The target is the growth inhibitor PemK from Pandoraea, or possibly one domain of it.

Target sequence: MDVVKRGEVWVAFFDPAIGAEIKKTRPCVVLSPSAMHKRVQTVIVVPLTSSATCRYGVPVTYAGRQGVMQLSHLKSLDRTRLFRRTGTMSRHMVRDAMARLRDVFSEEPDEAVD

The binder is an antibody Fv with this starting sequence: VH: QVQLVQSGAEVKKPGASVKVSCKGSGYTFIDDDIHWVRQAPGQRLEWIGDIDPEWRVGYYNQKFKGRVTLTVDISASTAYMELSSLRSEDTAVYYCAREDNYTNSSLALDVWGQGTLVTVSS VL: DVVMTQSPLSLPVTPGEPASISCRSSQSLLPDKDGNFLNWYLQKPGQSPQLLIYGASNRFSGVPDRFSGSGSGTDFTLKISRVEAEDVGVYYCMQSRHETYTFGQGTKVEIK

Modelled complex:
């Protein structure tokens, strides 16, 4: 298996899961840097959903259909959970996702203190 | 109770097409992939492909690429397999089967349809 | 394609006797040495296949504990500790590690 690269879209196993965690096999986008994948066996991903109601979603087109990257389900996966590579997001899309992710982590009001 | 119910037997001539339906019930249809597997008389099971019903993305055994199309109708909780340019060697029982999420990375097929006999003869 | 080879192809058994079926993969089913990508199915006469064992060794819901699976990598085994009349049929292993997914030839278990 070749080195996984940032921006690649993979179908991955997310089970076992509990509660409201993402379940089953789903497409996901690799957000961790490609250089990291040369050193560790894990990747950091966000799953895709076709649901229109995702509070922390970034709009995406996957397989010709509209959906969202579910940033609230950012997850570290063992590389072996990735079993079908299905595409690559543009660098622009990856950068937009990363910008949104930084915004999500800084949304609490008391974080505005200088 | 999870169930997959397939359409009835078909008799076709070489060169025709066939479309087999597979209606799922007792579970949330978009949650689990549907696989198609066939069995020619006296032969082993043969994987045809699978489809992700949420994204309508199909994956195909290369042997059938170009002749098979997997589709779904989410509102009807129904998957379809269409096989074109039929040949006599396509005579087989065609099964749909659900990939169950709780089997944890095994891609195990936990629920199978009753099978649909497709006979291709002159 | 990964070739799955079962042995024996025919297995006549007296009720109450143990049975053992081998399944060998032409390629390793790693990355899990416990064979998570290997499943066993039983097709009883006139019926659809039914799942028995998933991930090489896990019994599916409702499957009697006389069925057990083991193996990893390329060599896998299904055992029936005491064969019963209802266990007749054709047993298939299936690998799901490498697309195209493939089945073994089948092992016909029958009462002699």
């Amino acid at each position: 298996m070749d080195v996984v690269k940032r921006g690649e879209v993979w179908v991955a196993f997310f089970d076992p899961a509990i509660g409201a965690e993402i379940k089953k096999t789903r497409p996901c986008v690799v957000l961790s840097p490609s250089a990291m994948h040369k050193r560790v066996q894990t990747v950091i991903v966000v799953p895709l959903t076709s649901s229109a109601t995702c509070r922390y979603g970034v709009p995406v087109t996957y397989a010709g259909r509209q959906g969202v990257m579910q940033l609230s389900h950012l997850k570290s996966l063992d590389r072996t959970r990735l079993f079908r590579r299905t595409g690559t997001m543009s660098r622009h899309m990856v950068r937009d996702a990363m910008a949104r992710l930084r915004d999500v982590f800084s949304e609490e009001p008391d974080e505005a203190v200088d | 109770q999870v169930q997959l119910v397939q359409s009835g037997a078909e008799v076709k001539k070489p060169g025709a097409s066939v479309k087999v339906s597979c209606k799922g019930s007792g579970y949330t249809f978009i949650d689990d992939d549907i696989h198609w597997v066939r069995q020619a008389p006296g032969q082993r099971l043969e994987w045809i492909g699978d489809i992700d019903p949420e994204w309508r993305v199909g994956y195909y055994n290369q042997k059938f690429k170009g002749r098979v199309t997997l589709t779904v109708d989410i509102s009807a909780s129904t998957a379809y397999m269409e096989l074109s340019s039929l040949r006599s060697e396509d005579t087989a029982v065609y099964y749909c089967a659900r990939e169950d999420n709780y089997t944890n990375s095994s891609l195990a097929l936990d629920v199978w349809g009753q099978g649909t006999l497709v006979t291709v003869s002159s | 394609d990964v070739v799955m080879t079962q042995s024996p192809l025919s297995l006549p058994v007296t009720p109450g006797e143990p049975a053992s079926i081998s399944c060998r993969s032409s390629q390793s089913l790693l990355p899990d040495k416990d064979g998570n990508f290997l499943n066993w199915y039983l097709q009883k006469p006139g019926q659809s296949p039914q799942l028995l064992i998933y991930g090489a060794s896990n019994r599916f819901s409702g499957v009697p504990d006389r069925f057990s699976g083991s193996g990893s990598g390329t060599d896998f085994t299904l055992k029936i500790s005491r064969v019963e009349a209802e266990d007749v049929g054709v047993y298939y292993c299936m690998q799901s590690r490498h697309e195209t997914y493939t089945f073994g030839q089948g092992t016909k278990v029958e009462i002699k």

The site spans target strands bearing Phe13, Pro27, Tyr62, Arg65 and Arg84, loops bearing Asp15, Lys23 and Lys24, and a helix bearing Thr80 and Arg81. Binder residues are marked heavy or light, and unmarked residues belong to the target. Numbering is sequential along each chain and follows no antibody scheme. All structures and binding effects described here are computed, and none has been measured.

## Variant 1

What happens when heavy D50Q in CDR-H2 is paired with light Y101R in CDR-L3?

The pair is predicted to strengthen binding and becomes the incumbent, the best design so far, on which further variants are built. Heavy Gln50 trades a salt bridge with Arg84 for a hydrogen bond, and light Arg101 replaces a hydrogen bond to Arg84 with a nearby like charge. Neither change looks favorable, but light Glu99 gains packing and a backbone hydrogen bond with Arg84, which may compensate.

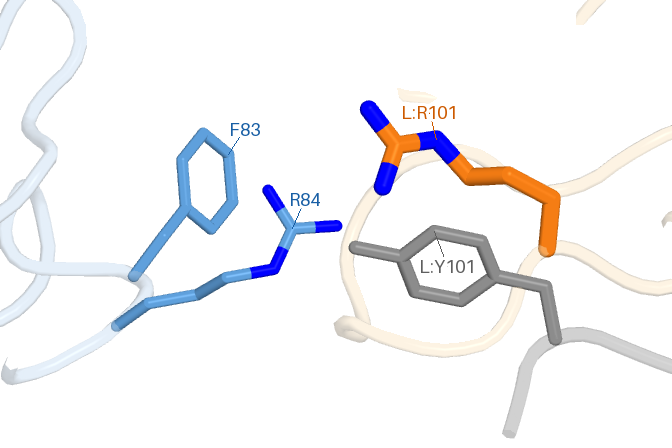
Light Y101R is shown near Phe83 and Arg84, with the old side chain gray, the new one orange and target residues blue. These views use one predicted model apiece and draw its polar contacts as dashes; the discussion ignores those that don't recur across predictions.

## Variant 2

How does light P31L, in CDR-L1, fare?

It brings a predicted gain and is carried forward. Proline lies against Phe13 and Thr80, whereas leucine contacts Phe13 and Arg81, and neighboring light Asp32 gains a salt bridge with Arg81. Leucine's reach, or a backbone freed from proline's ring, may fit the loop better to the helix.

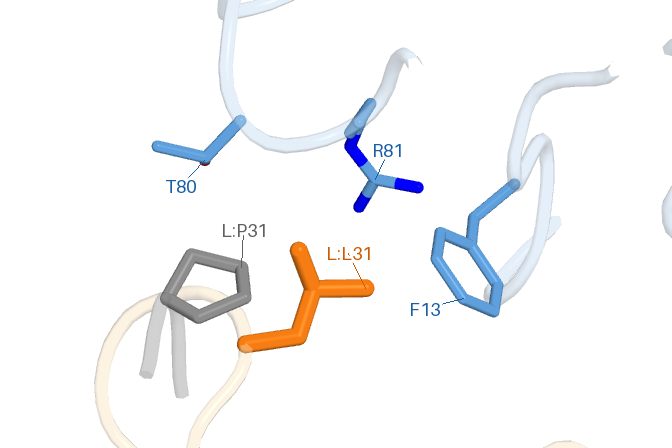
Light P31L is shown with Phe13, Thr80 and Arg81.

## Variant 3

What does light D32L do at the next position?

The score is about level, so the incumbent stays. The salt bridge with Arg81 gives way to packing against Asp78, and heavy Trp55 loses contact with Gln66. That bridge appears replaceable.

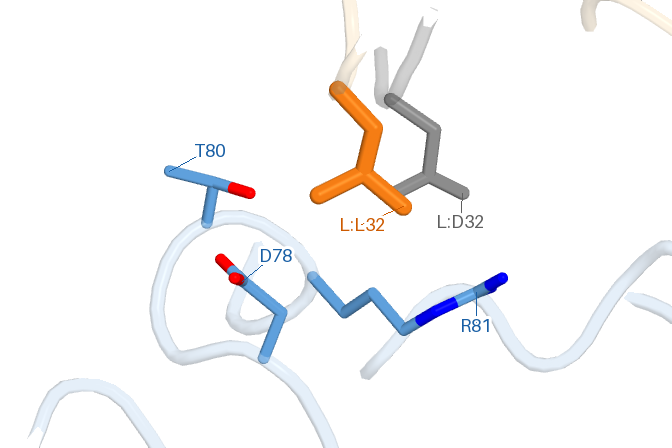
Light D32L appears beside Asp78, Thr80 and Arg81.

## Variant 4

What follows from heavy N101D and Y102E in CDR-H3, with light F37L in CDR-L1?

Predicted binding is essentially unchanged, and none is kept. Both heavy positions stop packing against Lys24, and heavy Trp55 loses Gln66, while heavy Ser105 gains a backbone hydrogen bond to Asp15. Light Leu37 meets Phe13 as phenylalanine does, suggesting that this contact needs no aromatic ring.

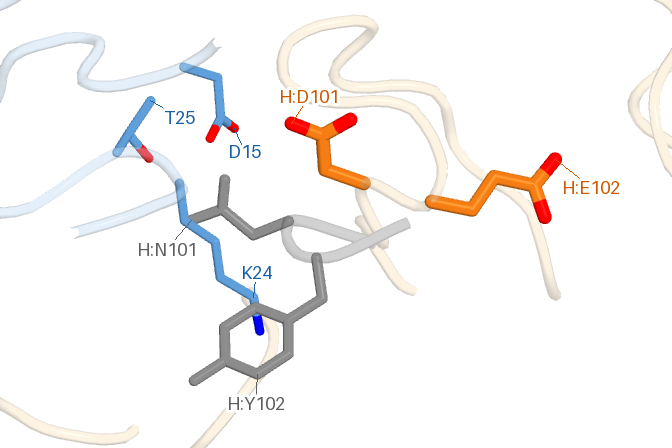
Heavy N101D and Y102E are drawn with Asp15, Lys24 and Thr25.

## Variant 5

Does heavy R56H, in CDR-H2, alter the prediction?

It makes little difference and is set aside. Histidine keeps arginine's packing against Arg65 and replaces a close like charge with a hydrogen bond. The contacts do not explain why this apparently better chemistry earns nothing.

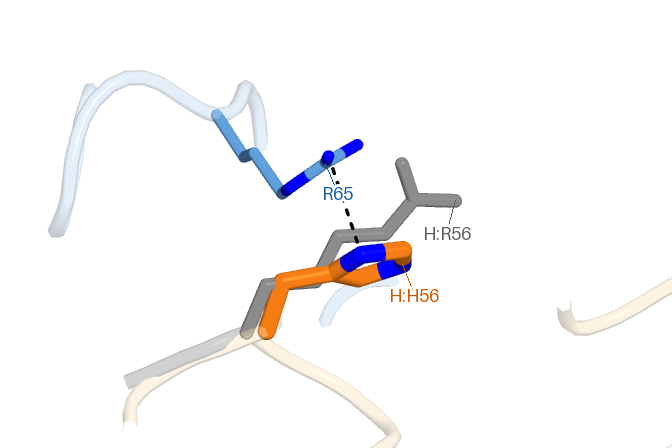
Heavy R56H is shown next to Arg65.

## Variant 6

How do heavy R56K, heavy Y102K and light L31F perform together?

They produce a large predicted loss and are dropped. Heavy Lys56 keeps a positive charge beside Arg65, and heavy Lys102 gives up tyrosine's packing against Lys24, only grazing Asp15. Light Phe31 adds Thr80 to leucine's contacts, but light Asp32 now sits near the like-charged Asp78, and light Arg101 leaves Phe83. Repulsion may contribute, though no single substitution can be blamed.

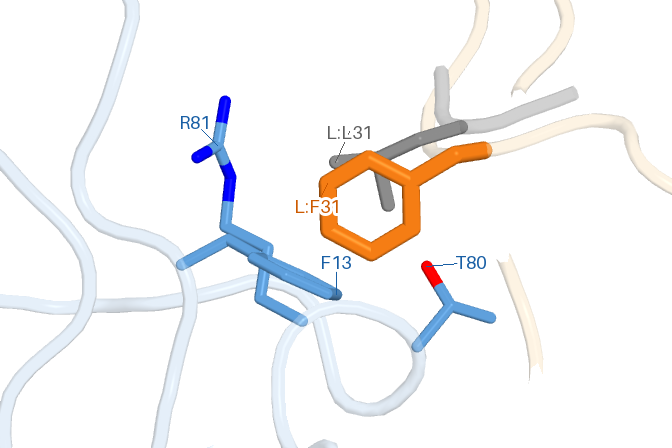
Light L31F appears with Phe13, Thr80 and Arg81.

## Variant 7

What is the effect of heavy D52G and Y59H in CDR-H2, plus heavy Y102I?

This variant is inferior by the score, and the incumbent holds. Heavy Gly52 loses aspartate's faint contact with Pro27, heavy His59 keeps Arg84 but loses Thr86, and heavy Ile102 leaves Lys24. Hydrogen bonds from heavy Asp31 to Lys24 and heavy Gln50 to Arg84 also vanish, so several small losses may add up.

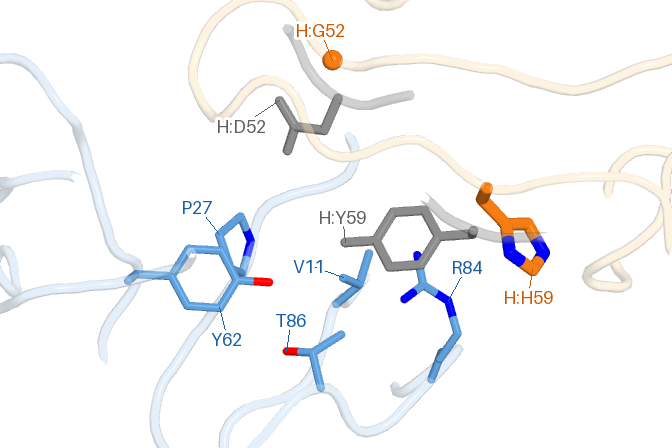
Heavy Y59H and D52G are shown with Pro27, Tyr62, Arg84 and Thr86.

## Variant 8

Where does the combination of heavy Q50E, N101D and S105N rank?

It roughly ties with the incumbent, which remains. Heavy Glu50 turns the hydrogen bond with Arg84 into a salt bridge, while heavy Trp55 loses Gln66. In CDR-H3, heavy Asp101 and Asn105 rest against Lys24 and Asp15 respectively, like the residues they replace.

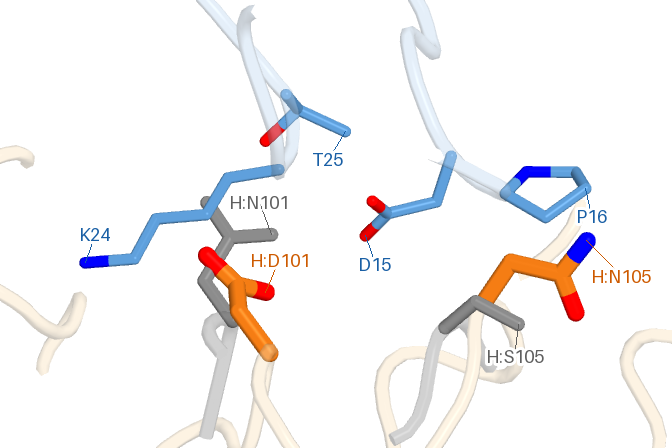
Heavy N101D and S105N appear with Asp15, Pro16, Lys24 and Thr25.

## Variant 9

What comes of pairing heavy D52V with heavy Y59W?

The pair is predicted to weaken binding greatly and is discarded. In the incumbent, heavy Asp52 brushes Pro27 and heavy Tyr59 lies against Arg84 and Thr86. The variant cannot be placed reliably on the target, so crowding by the branched valine or larger tryptophan is only a guess.

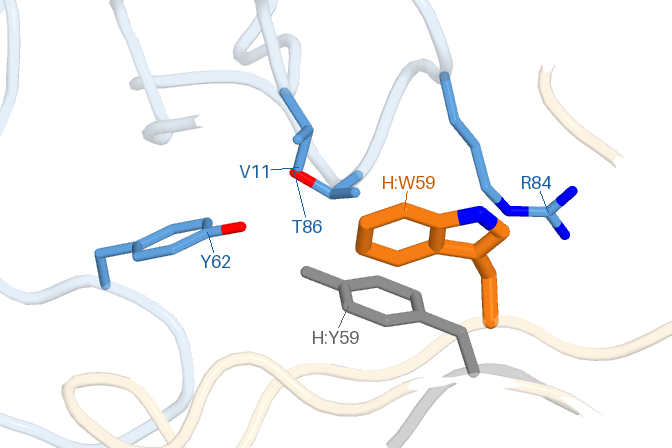
Heavy Y59W is drawn with Val11, Tyr62, Arg84 and Thr86.

## Variant 10

How does the design respond to heavy W55F and Y59N in CDR-H2, with light L31V?

It is far inferior by the score and is not retained. No dependable binding arrangement emerges. The incumbent's heavy Trp55 nestles among Pro27, Leu48, Thr49, Ser50, Tyr62, Arg65, Gln66 and Gly67. All three substitutions shrink side chains that pack against the target, which plausibly removes too much contact surface.

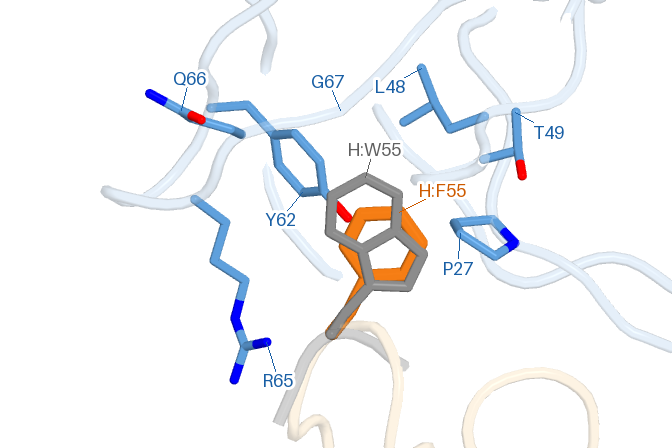
Heavy W55F is shown with target residues including Pro27, Leu48, Tyr62 and Arg65.

## Variant 11

What do heavy I30V in CDR-H1 and light R97H in CDR-L3 bring?

The result is a predicted loss, so neither stays. Heavy position 30 merely shifts a marginal contact from Ser50 to Lys24. Light His97 loses arginine's hydrogen bond to the Thr80 backbone and only skims Thr80 and Phe83. This seems the likelier cause, although contacts also shift elsewhere and neither substitution is tested alone.

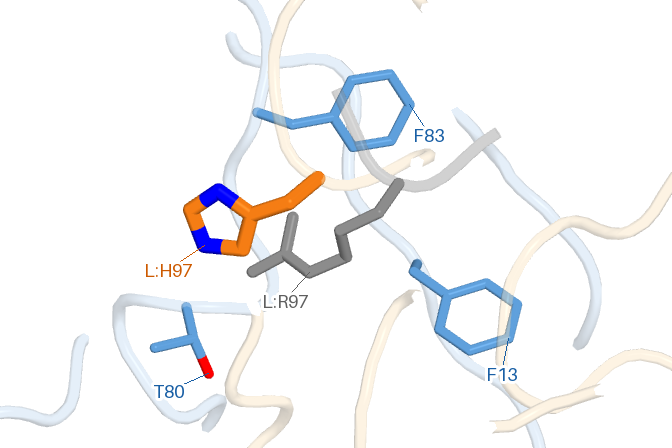
Light R97H appears beside Phe13, Thr80 and Phe83.

## Variant 12

How do heavy E99Q, N101D and Y102E, all in CDR-H3, compare with the incumbent?

They score about the same and do not displace it. Heavy Asp101 adds a salt bridge to its packing with Lys24, while heavy Glu102 loses contact with that residue, perhaps cancelling the benefit. Heavy Gln99 just reaches Thr25, whereas glutamate has no stable partner.

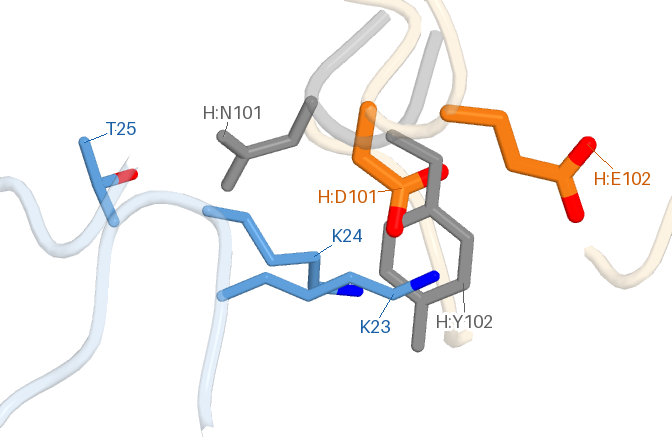
Heavy N101D and Y102E are shown with Lys23, Lys24 and Thr25.

## Variant 13

What does heavy W55E do on its own?

It is predicted to weaken binding sharply and is rejected. No trustworthy complex is obtained. Glutamate is smaller and charged, and probably cannot replace the broad ring that spans the surface around Pro27, Leu48 and Tyr62, even with Arg65 nearby.

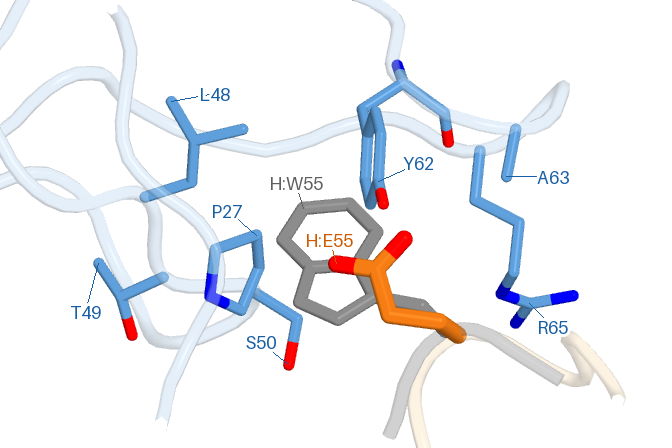
Heavy W55E, laid onto the earlier design's pose, is shown with target residues including Pro27, Leu48, Tyr62 and Arg65.

## Variant 14

What results from combining heavy Q50E, N101D and Y102S?

The variant is superior by the score and becomes the incumbent. Heavy Glu50 exchanges a hydrogen bond with Arg84 for a salt bridge. Heavy Asp101 moves from packing against Lys24 to a salt bridge with it, plus a backbone hydrogen bond to Lys23. Heavy Ser102 leaves Lys24 and hardly meets Asp15, but heavy Thr103 gains a hydrogen bond to Asp15, and light Arg97 gains packing with Phe13.

Heavy Q50E and N101D also occur in the neutral variant 8, so the small serine may let the loop settle, though no variant isolates it.

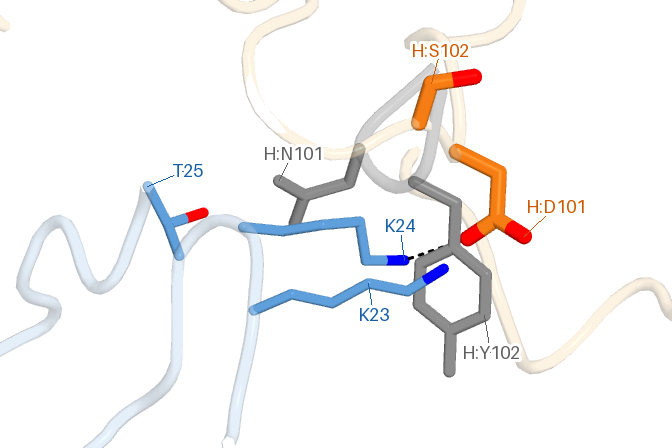
Heavy N101D and Y102S appear with Lys23, Lys24 and Thr25.

## Variant 15

How does heavy E99D fare alongside light R97N?

A large predicted loss leaves the incumbent in place. Light Asn97 loses arginine's packing with Phe13 and its bond to the Thr80 backbone, only brushing Phe83. Heavy Asp99 loses a slight contact with Thr25, and heavy Thr103 and Asn104 lose their hydrogen bonds to Asp15. Either shortened side chain could be responsible.

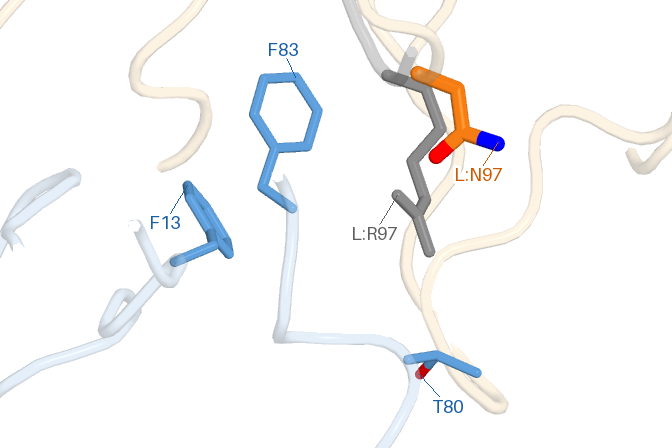
Light R97N is drawn with Phe13, Thr80 and Phe83.

## What the target wants

Variant 14 is the best overall and far superior to the start by the score, with a moderately confident predicted interface. Its net substitutions are heavy D50E, N101D and Y102S, and light P31L and Y101R.

Final sequence: VH: QVQLVQSGAEVKKPGASVKVSCKGSGYTFIDDDIHWVRQAPGQRLEWIGEIDPEWRVGYYNQKFKGRVTLTVDISASTAYMELSSLRSEDTAVYYCAREDDSTNSSLALDVWGQGTLVTVSS VL: DVVMTQSPLSLPVTPGEPASISCRSSQSLLLDKDGNFLNWYLQKPGQSPQLLIYGASNRFSGVPDRFSGSGSGTDFTLKISRVEAEDVGVYYCMQSRHETRTFGQGTKVEIK

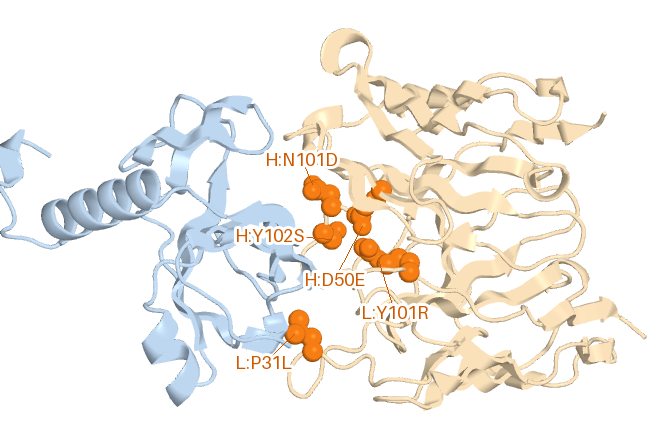
The final complex shows the target in pale blue and the binder in pale orange, with side chains that differ from the start as orange spheres.

The predictions favor tryptophan at heavy 55 as the broad packing anchor, and leucine at light 31 against Phe13 and Arg81. Single substitutions support both choices. Combined substitutions suggest keeping tyrosine at heavy 59, against Arg84 and Thr86, and arginine at light 97, reaching the Thr80 backbone. Acidic side chains at heavy 50 and 101 complement Arg84 and Lys24, but bring a predicted gain only in the variant with serine at heavy 102.

Light 32 and heavy 56 each tolerate a different chemistry. The predictions disfavor glutamate at heavy 55, and combinations that shorten light 97 or replace heavy Asp52 and Tyr59. They also give little reason to count on an added salt bridge unless the surrounding loop fits as well.